User: The target is L-dopachrome isomerase from Clostridia, and the binder is an 85-residue minibinder. What site does it cover?

Target sequence: MPFINVKISENLSDTQVDNIKSRLGKAISLIPGKSEAWLMVNIQDNCKLYFKGTNDKPTAFTDVSIFGSAAKSDCENLTAAVCDILSEEASVPSDRSYVKFKFSDKWGYDGYMF

Starting binder: DNLSDLKGFSGAEKKQIKRMIRPFYAIADDFEERVAGEQGEPEIRRSFETIRYIKKLLKENLNSLTRSDVSFIASFLNYLMQNYA

Modelled complex:
């Protein structure tokens, strides 16, 4: 049960959105036990993102929410993959990309709390 | 859709048990589909056997589920969630 929420400053075409979603779907498996089968992705483009006081370069903030836990090394691998995906698909420099992880033991689906 | 009245549980408890059934099938069926070729692994094979046991319990013994049965199903569903979902 993972959720990846991407906020990007750039305007994205439908093709760019689809490519980012598809590559994130493959990348989530870098977290053991996770797969695209239970992944939710949000991609929000045209965000007013300021980093170091400026908005003159492509910028992104990615939230990764995961039911359970993960080793720091697996989070490092996914961070690198997210940065590569956004750099290649949306021209976001990796030094203007944040990736933040949140782990929860309270996750609901279909009206049931796990 | 083989929902039944559960004896020995409150109305609120019955509602939560009924809500668990559809997510259980969704997660268990996805597990079986994605890891079918890995039953050589003992833990994977045991999980297939456990799913079969729980599916049989839900189909044949709905009116006789105990608190221990419900706790076991919920714990196993949580295990599948953590490791395969």
């Amino acid at each position: 049960m993972p959720f990846i929420n991407v906020k990007i400053s750039e305007n994205l075409s439908d093709t760019q959105v689809d490519n980012i979603k598809s590559r994130l779907g493959k990348a989530i498996s870098l977290i053991p036990g996770k797969s695209e089968a239970w992944l939710m992705v949000n991609i929000q483009d045209n965000c007013k993102l300021y980093f170091k006081g400026t908005n003159d370069k492509p910028t992104a903030f990615t939230d990764v929410s995961i039911f359970g836990s993960a080793a720091k090394s697996d989070c490092e691998n996914l961070t690198a993959a997210v940065c590569d995906i956004l750099s290649e698909e949306a021209s976001v420099p990796s030094d203007r990309s944040y990736v933040k992880f949140k782990f929860s033991d309270k996750w609901g689906y279909d009206g049931y709390m796990f | 859709d083989n929902l039944s009245d559960l004896k020995g549980f409150s109305g609120a408890e019955k509602k939560q048990i009924k809500r668990m059934i559809r997510p259980f099938y969704a997660i268990a069926d996805d597990f079986e589909e994605r890891v079918a070729g890995e039953q050589g692994e003992p833990e994977i094979r045991r999980s297939f056997e456990t799913i079969r046991y729980i599916k049989k319990l839900l189909k044949e013994n709905l009116n006789s589920l105990t608190r221990s049965d419900v706790s076991f199903i919920a714990s196993f569903l949580n295990y599948l969630m953590q490791n395969y979902a």

Expert: The site is mostly loops, including the target's Met1, Trp38, Tyr109, Tyr112 and Phe114, with Phe67 on a strand. The binder meets this aromatic surface with helices 1 and 3 and its C-terminus. All structures and outcomes here are computed predictions, untested by experiment.

User: What do the binder mutations P23L and L77Q do in the first trial?

Expert: The design is predicted to bind worse, so the start remains the current lead. Originally, Pro23 in helix 1 rests against target Tyr109 and Phe114, and Leu77 in helix 3 against target Tyr112 and Phe114. Polar glutamine may suit that patch poorly, but the mutant cannot be placed reliably, leaving its contacts unknown.

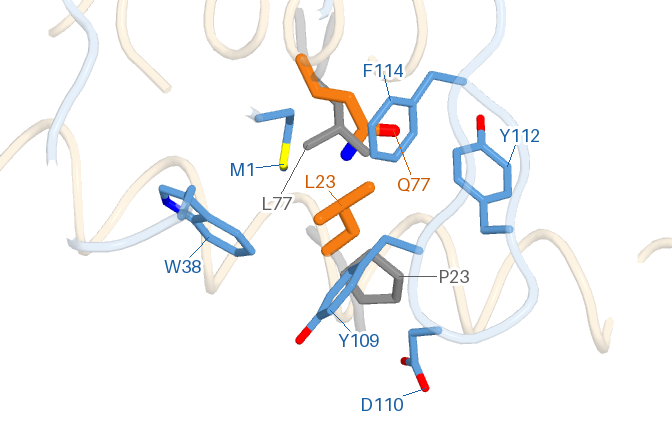
P23L and L77Q near target Tyr109, Tyr112 and Phe114, with old side chains gray, new ones orange and target residues blue. Dashes in these pictures mark polar contacts in a single prediction; only those that persist from model to model count as bonds in the text.

User: What about Q16R with N78T?

Expert: Predicted affinity is higher, making this the current lead. In helix 1, Gln16 only grazes target Tyr112, whereas the longer arginine lies against it and hydrogen-bonds to both it and the target's Met113 backbone. In helix 3, Thr78 settles onto target Phe67, which asparagine hardly reaches. Either mutation could be responsible.

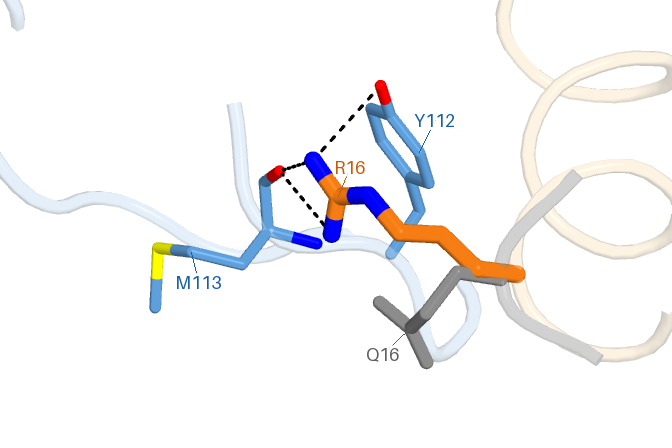
Q16R beside target Tyr112 and Met113.

User: And R34D with A85V?

Expert: The pair underperforms in silico and is dropped. Binder Arg34 contacts target Ser35, while the shorter aspartate finds no stable partner. At the C-terminus, valine adds packing against target Met1 and a backbone hydrogen bond to target Gly33, apparently without offsetting the losses.

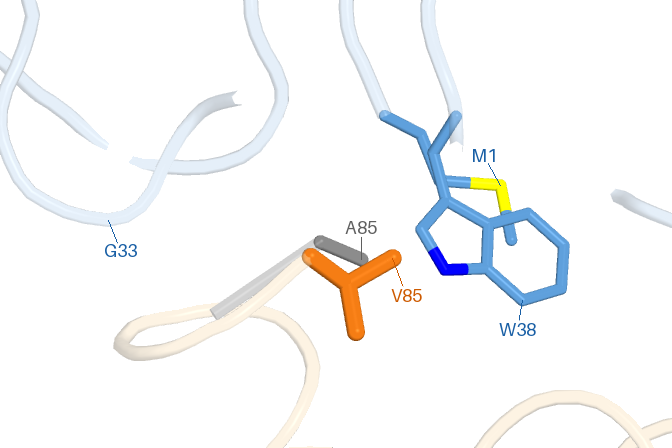
A85V with target Met1, Gly33 and Trp38.

User: How do I27K and Q82K fare?

Expert: Predicted affinity is about the same, so the current lead stays. Binder Lys27 leans on target Trp38 as isoleucine does, probably through its hydrocarbon stem. Lys82 in helix 3 keeps glutamine's contacts and adds a salt bridge to target Asp105, with no evident net benefit.

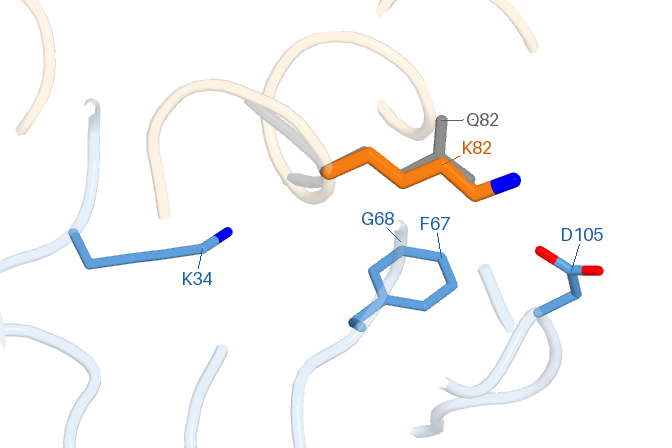
Q82K with target Lys34, Phe67, Gly68 and Asp105.

User: What happens with R16I and Y84N?

Expert: This design is predicted to bind far more weakly and is discarded. Isoleucine cannot make arginine's side-chain hydrogen bonds and scarcely reaches target Tyr112. Binder position 84 is peripheral with either residue, so losing Arg16 seems the likelier cause.

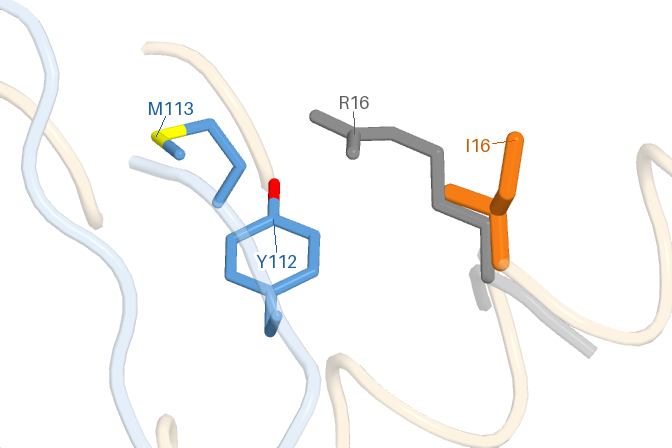
R16I near target Tyr112 and Met113.

User: And R16L with D30G?

Expert: Predicted affinity is again far lower, and neither is kept. Leucine also gives up arginine's hold on target Tyr112 and Met113. Glycine removes binder Asp30's hydrogen bond to target Trp38 and may loosen helix 1, since its flexibility disfavors helices.

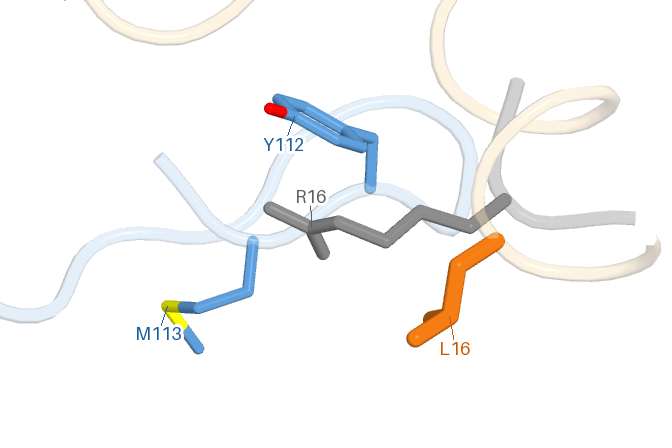
R16L near target Tyr112 and Met113.

User: What comes of M81A and Y84F?

Expert: They are expected to enhance affinity, and both enter the current lead. In helix 3, Ala81 retains methionine's contacts with target Met1, Phe67 and Phe114, though not Trp38, while Phe84 stays peripheral. Binder Ile27 now reaches target Met1 and Phe114. A smaller residue 81 may let the helices seat better, but the trial does not isolate it.

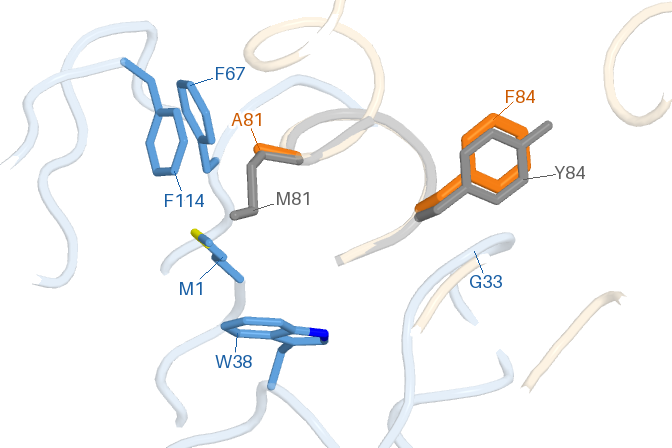
M81A and Y84F with target Met1, Gly33, Trp38, Phe67 and Phe114.

User: How about A81L and Q82N?

Expert: The design is predicted to bind worse and is set aside. Leucine keeps alanine's partners and adds a backbone hydrogen bond to target Lys34. Asparagine, one carbon shorter than glutamine, loses its own bond to that lysine and largely withdraws from target Phe67 and Gly68. Lost reach or added bulk could explain the result.

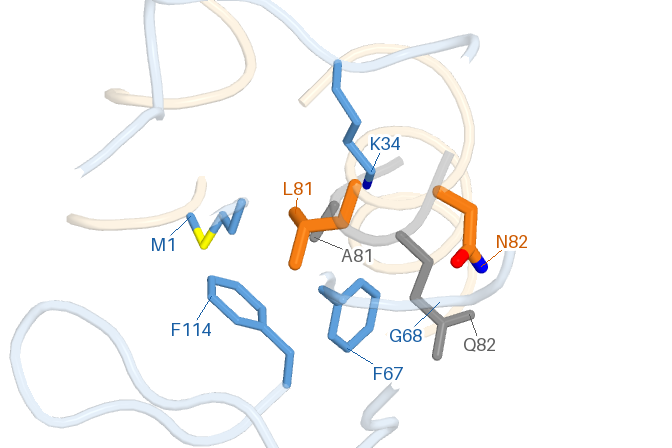
A81L and Q82N with target Met1, Lys34, Phe67, Gly68 and Phe114.

User: What do A12S and F84Y do?

Expert: They leave predicted affinity essentially unchanged and are not adopted. Position 12 in helix 1 has no lasting target contact either way, and binder residue 84 only brushes target Gly33, with or without the hydroxyl.

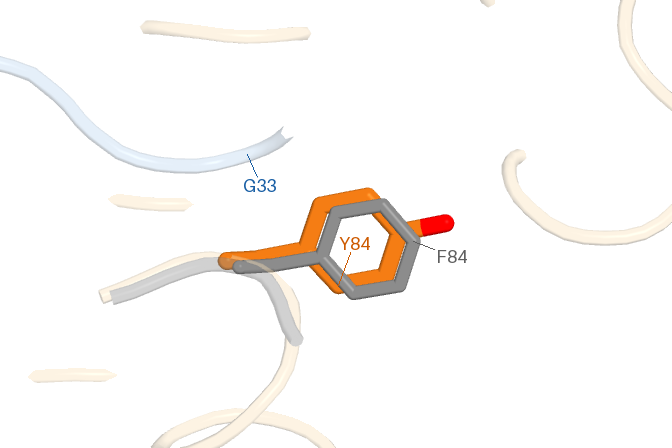
F84Y beside target Gly33.

User: And Q82R with F84Y?

Expert: The pair performs about level with the current lead in silico, so neither carries forward. Arginine preserves glutamine's contacts with target Lys34, Phe67 and Gly68 and forms a salt bridge to target Asp105. As with lysine, the cost of shedding water may cancel that attraction.

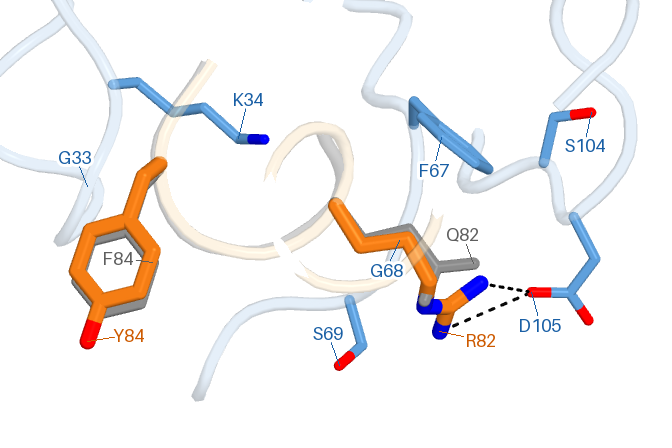
Q82R and F84Y with target Gly33, Lys34, Phe67, Gly68 and Asp105.

User: What about R16F and R19L?

Expert: Predicted binding is similar, and the current lead stands. Phenylalanine loses Arg16's hydrogen bonds but still lies against target Tyr112, unlike isoleucine or leucine there. Binder Leu19 keeps arginine's contact with that ring and adds target Gly111. Nonpolar packing may compensate for the lost bonds.

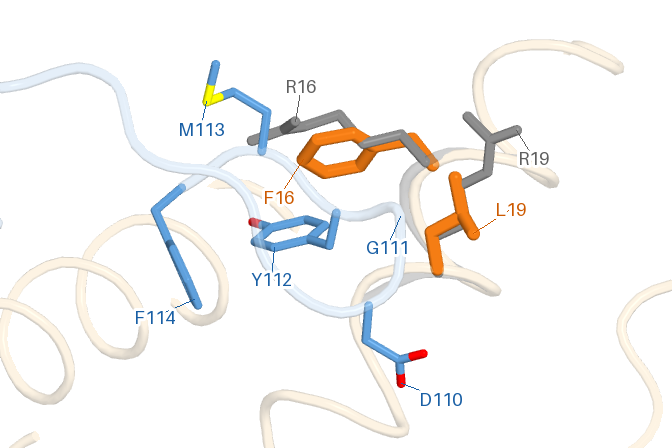
R16F and R19L along target Asp110 through Phe114.

User: How does the trial of R16K and I27S turn out?

Expert: It is expected to reduce affinity sharply, and both are dropped. Lysine keeps the charge but loses the hydrogen bonds and most contact with target Tyr112. Small, polar serine hardly reaches target Met1, Trp38 and Phe114, probably leaving the hydrophobic space of binder Ile27 unfilled.

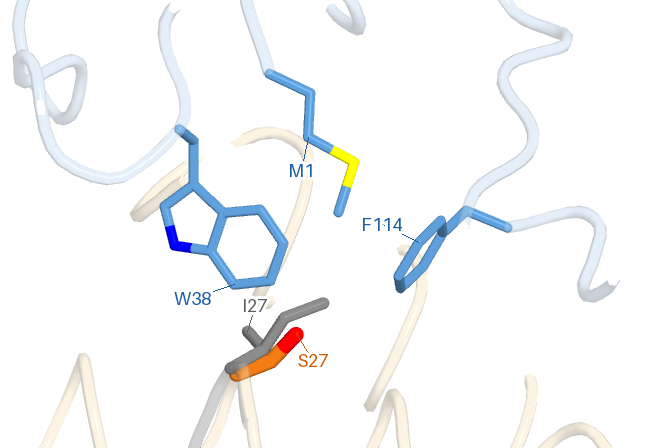
I27S with target Met1, Trp38 and Phe114.

User: And A81T with N83F?

Expert: Predicted affinity is lower, so neither stays. Threonine touches the same target residues as alanine, and binder position 83 remains marginal, while binder Ala26 loses target Trp38. The contacts offer little explanation, though branched threonine generally suits helices less well.

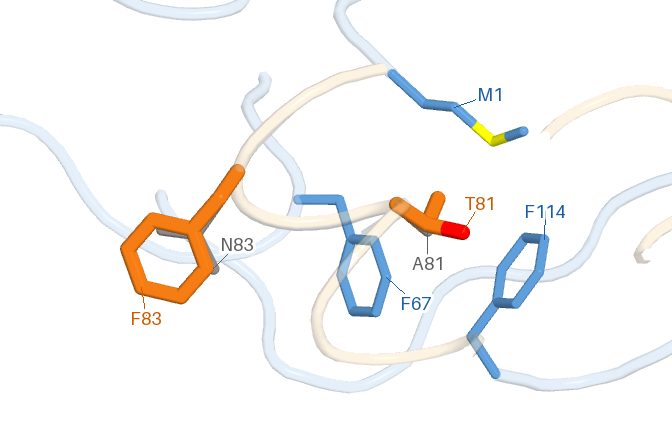
A81T and N83F with target Met1, Phe67 and Phe114.

User: What follows from M20W and L77V?

Expert: The design underperforms in silico and is not kept. Binder Trp20 meets target Tyr112 as methionine does, but the shorter Val77 loses that ring and retains only target Phe114. Binder Arg16 also loses its bond to the target's Met113 backbone. Valine may be too short, or tryptophan too bulky.

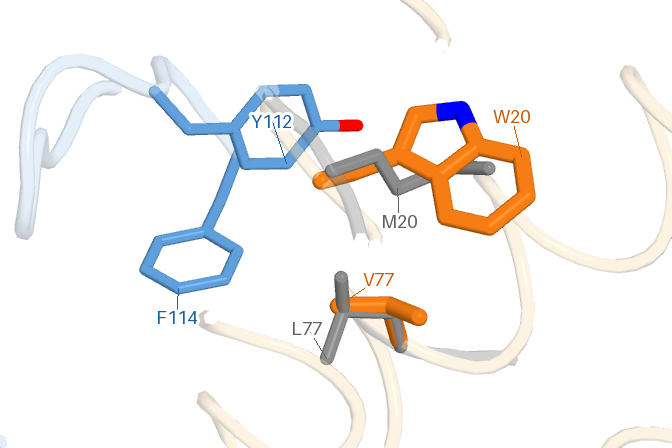
M20W and L77V beside target Tyr112 and Phe114.

User: How about K18F and V35Y?

Expert: This design is predicted to bind more tightly and becomes the current lead. Both sit in helix 1, where position 18 has no persistent target contact before or after, and Tyr35 gains only a glancing touch on target Gly33. Binder Arg16 even loses its bond to target Met113. The contacts do not explain the gain.

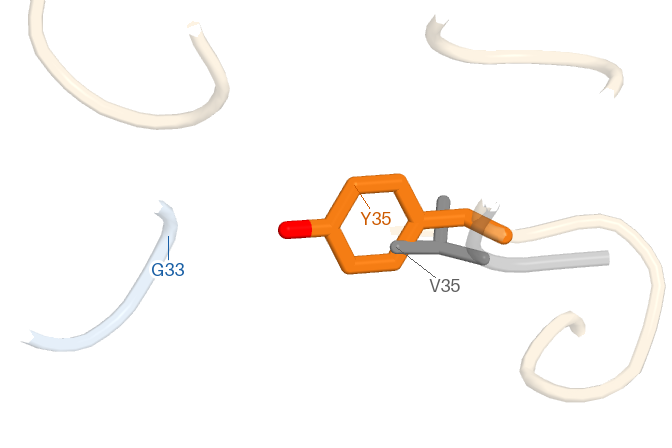
V35Y near target Gly33.

User: What do D30Q and A85Q do?

Expert: Predicted affinity is far lower, and both are discarded. Binder Asp30 hydrogen-bonds to and rests against target Trp38, whereas Gln30 shifts to target Ala37. Binder Gln85 gains hydrogen bonds to target Trp38 and Gly33, but these apparently cannot replace the original arrangement.

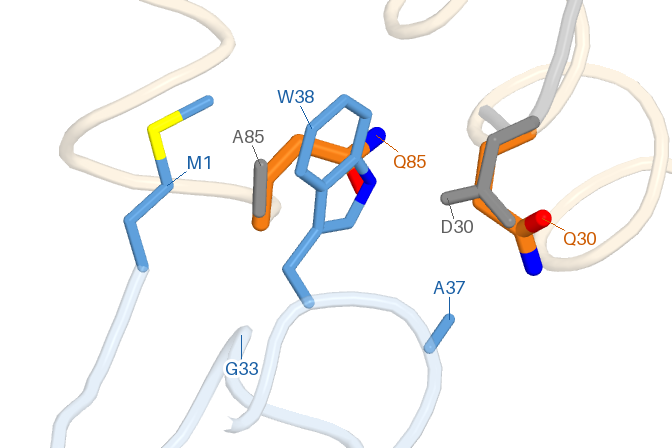
D30Q and A85Q with target Met1, Gly33, Ala37 and Trp38.

User: And P23V with I27F?

Expert: They are expected to reduce affinity, so the current lead holds. Valine adds target Tyr112 and Phe114 to proline's contacts, and phenylalanine adds target Tyr109 to isoleucine's. However, binder Arg19, Arg34 and Ala81 lose target Tyr112, Ser35 and Met1, respectively, suggesting that the new side chains displace other parts of the interface.

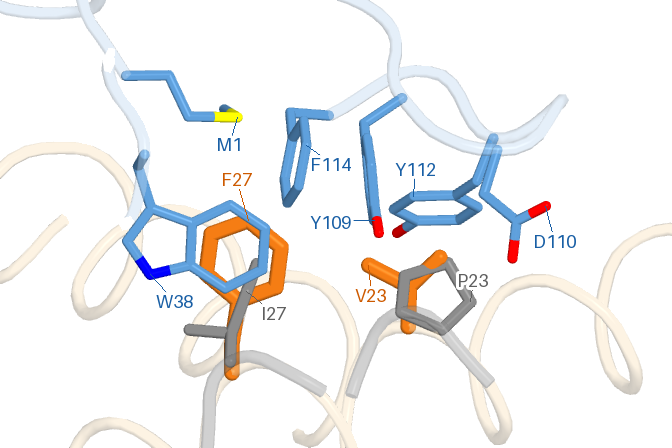
P23V and I27F with target Met1, Trp38, Tyr109, Tyr112 and Phe114.

User: What happens with R16Y and Y35I?

Expert: The pair is predicted to bind more weakly and is dropped. In the current lead, Arg16 only skims target Tyr112. Tyrosine restores packing and a hydrogen bond there, but binder Arg19 loses that ring. Binder Ile35 gives up the faint contact with target Gly33. Either mutation could account for the decline.

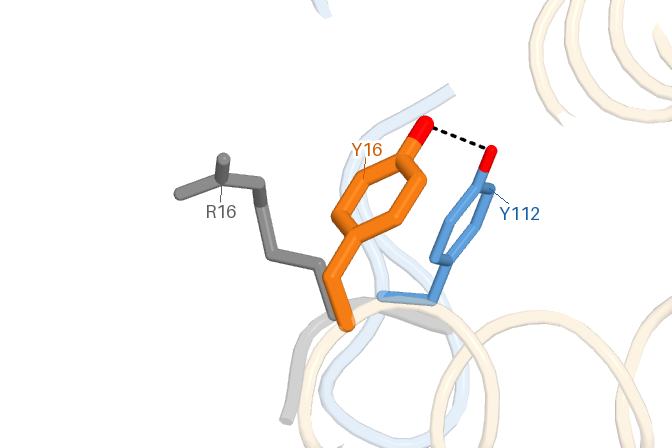
R16Y beside target Tyr112.

User: How do I27F and A81L fare?

Expert: They underperform badly in silico, and neither is retained. Binder Phe27 keeps target Trp38 but loses target Met1 and Phe114. Binder Leu81 holds alanine's contacts and adds a backbone hydrogen bond to target Lys34. Both positions face the same patch, so enlarging them together plausibly crowds it.

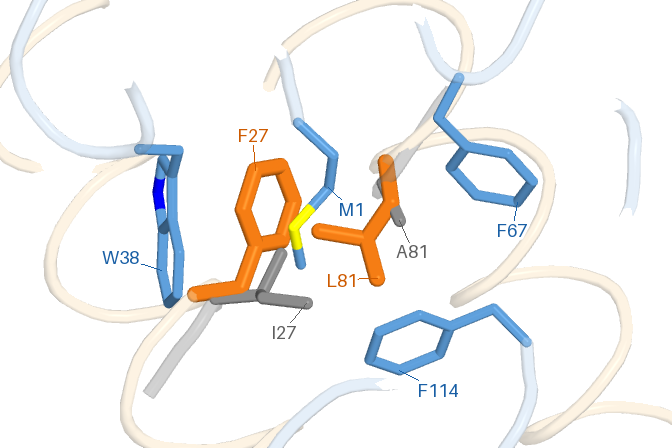
I27F and A81L with target Met1, Trp38, Phe67 and Phe114.

User: Which design is best overall?

Expert: The one carrying Q16R, K18F, V35Y, N78T, M81A and Y84F. It is predicted to bind far better than the start, with a confidently modelled interface.

Final binder: DNLSDLKGFSGAEKKRIFRMIRPFYAIADDFEERYAGEQGEPEIRRSFETIRYIKKLLKENLNSLTRSDVSFIASFLTYLAQNFA

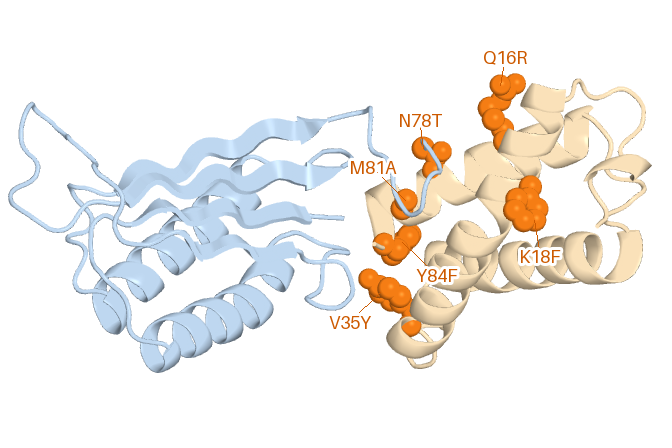
The final complex, with the target pale blue, the binder pale orange and side chains that differ from the start as orange spheres.

User: What does this target want from a binder?

Expert: The predictions favor nonpolar side chains sized to fit its aromatic surface, although paired mutations make individual preferences tentative. Binder Ile27 and a small Ala81 share target Met1 and Phe114. Binder Arg19, Met20 and Leu77 cover target Tyr112, while binder Pro23 and Ala26 meet target Tyr109 and Trp38. Binder position 16 does well with arginine, and tolerates phenylalanine alongside R19L.

Around that core, the favored designs keep polar links: binder Asp30 to target Trp38, binder Arg22 to target Asp110, and backbone hydrogen bonds from binder Gln82 and Ala85 to target Lys34 and Met1. Binder Phe18 and Tyr35 are favored together, for unclear reasons.

The predictions argue against enlarging binder positions 27 and 81 together, shortening 27, 77 or 82, replacing Asp30, or putting isoleucine, leucine or lysine at 16. A salt bridge to target Asp105 brings no clear predicted gain, and extra contacts seem of little use when they disturb the existing fit.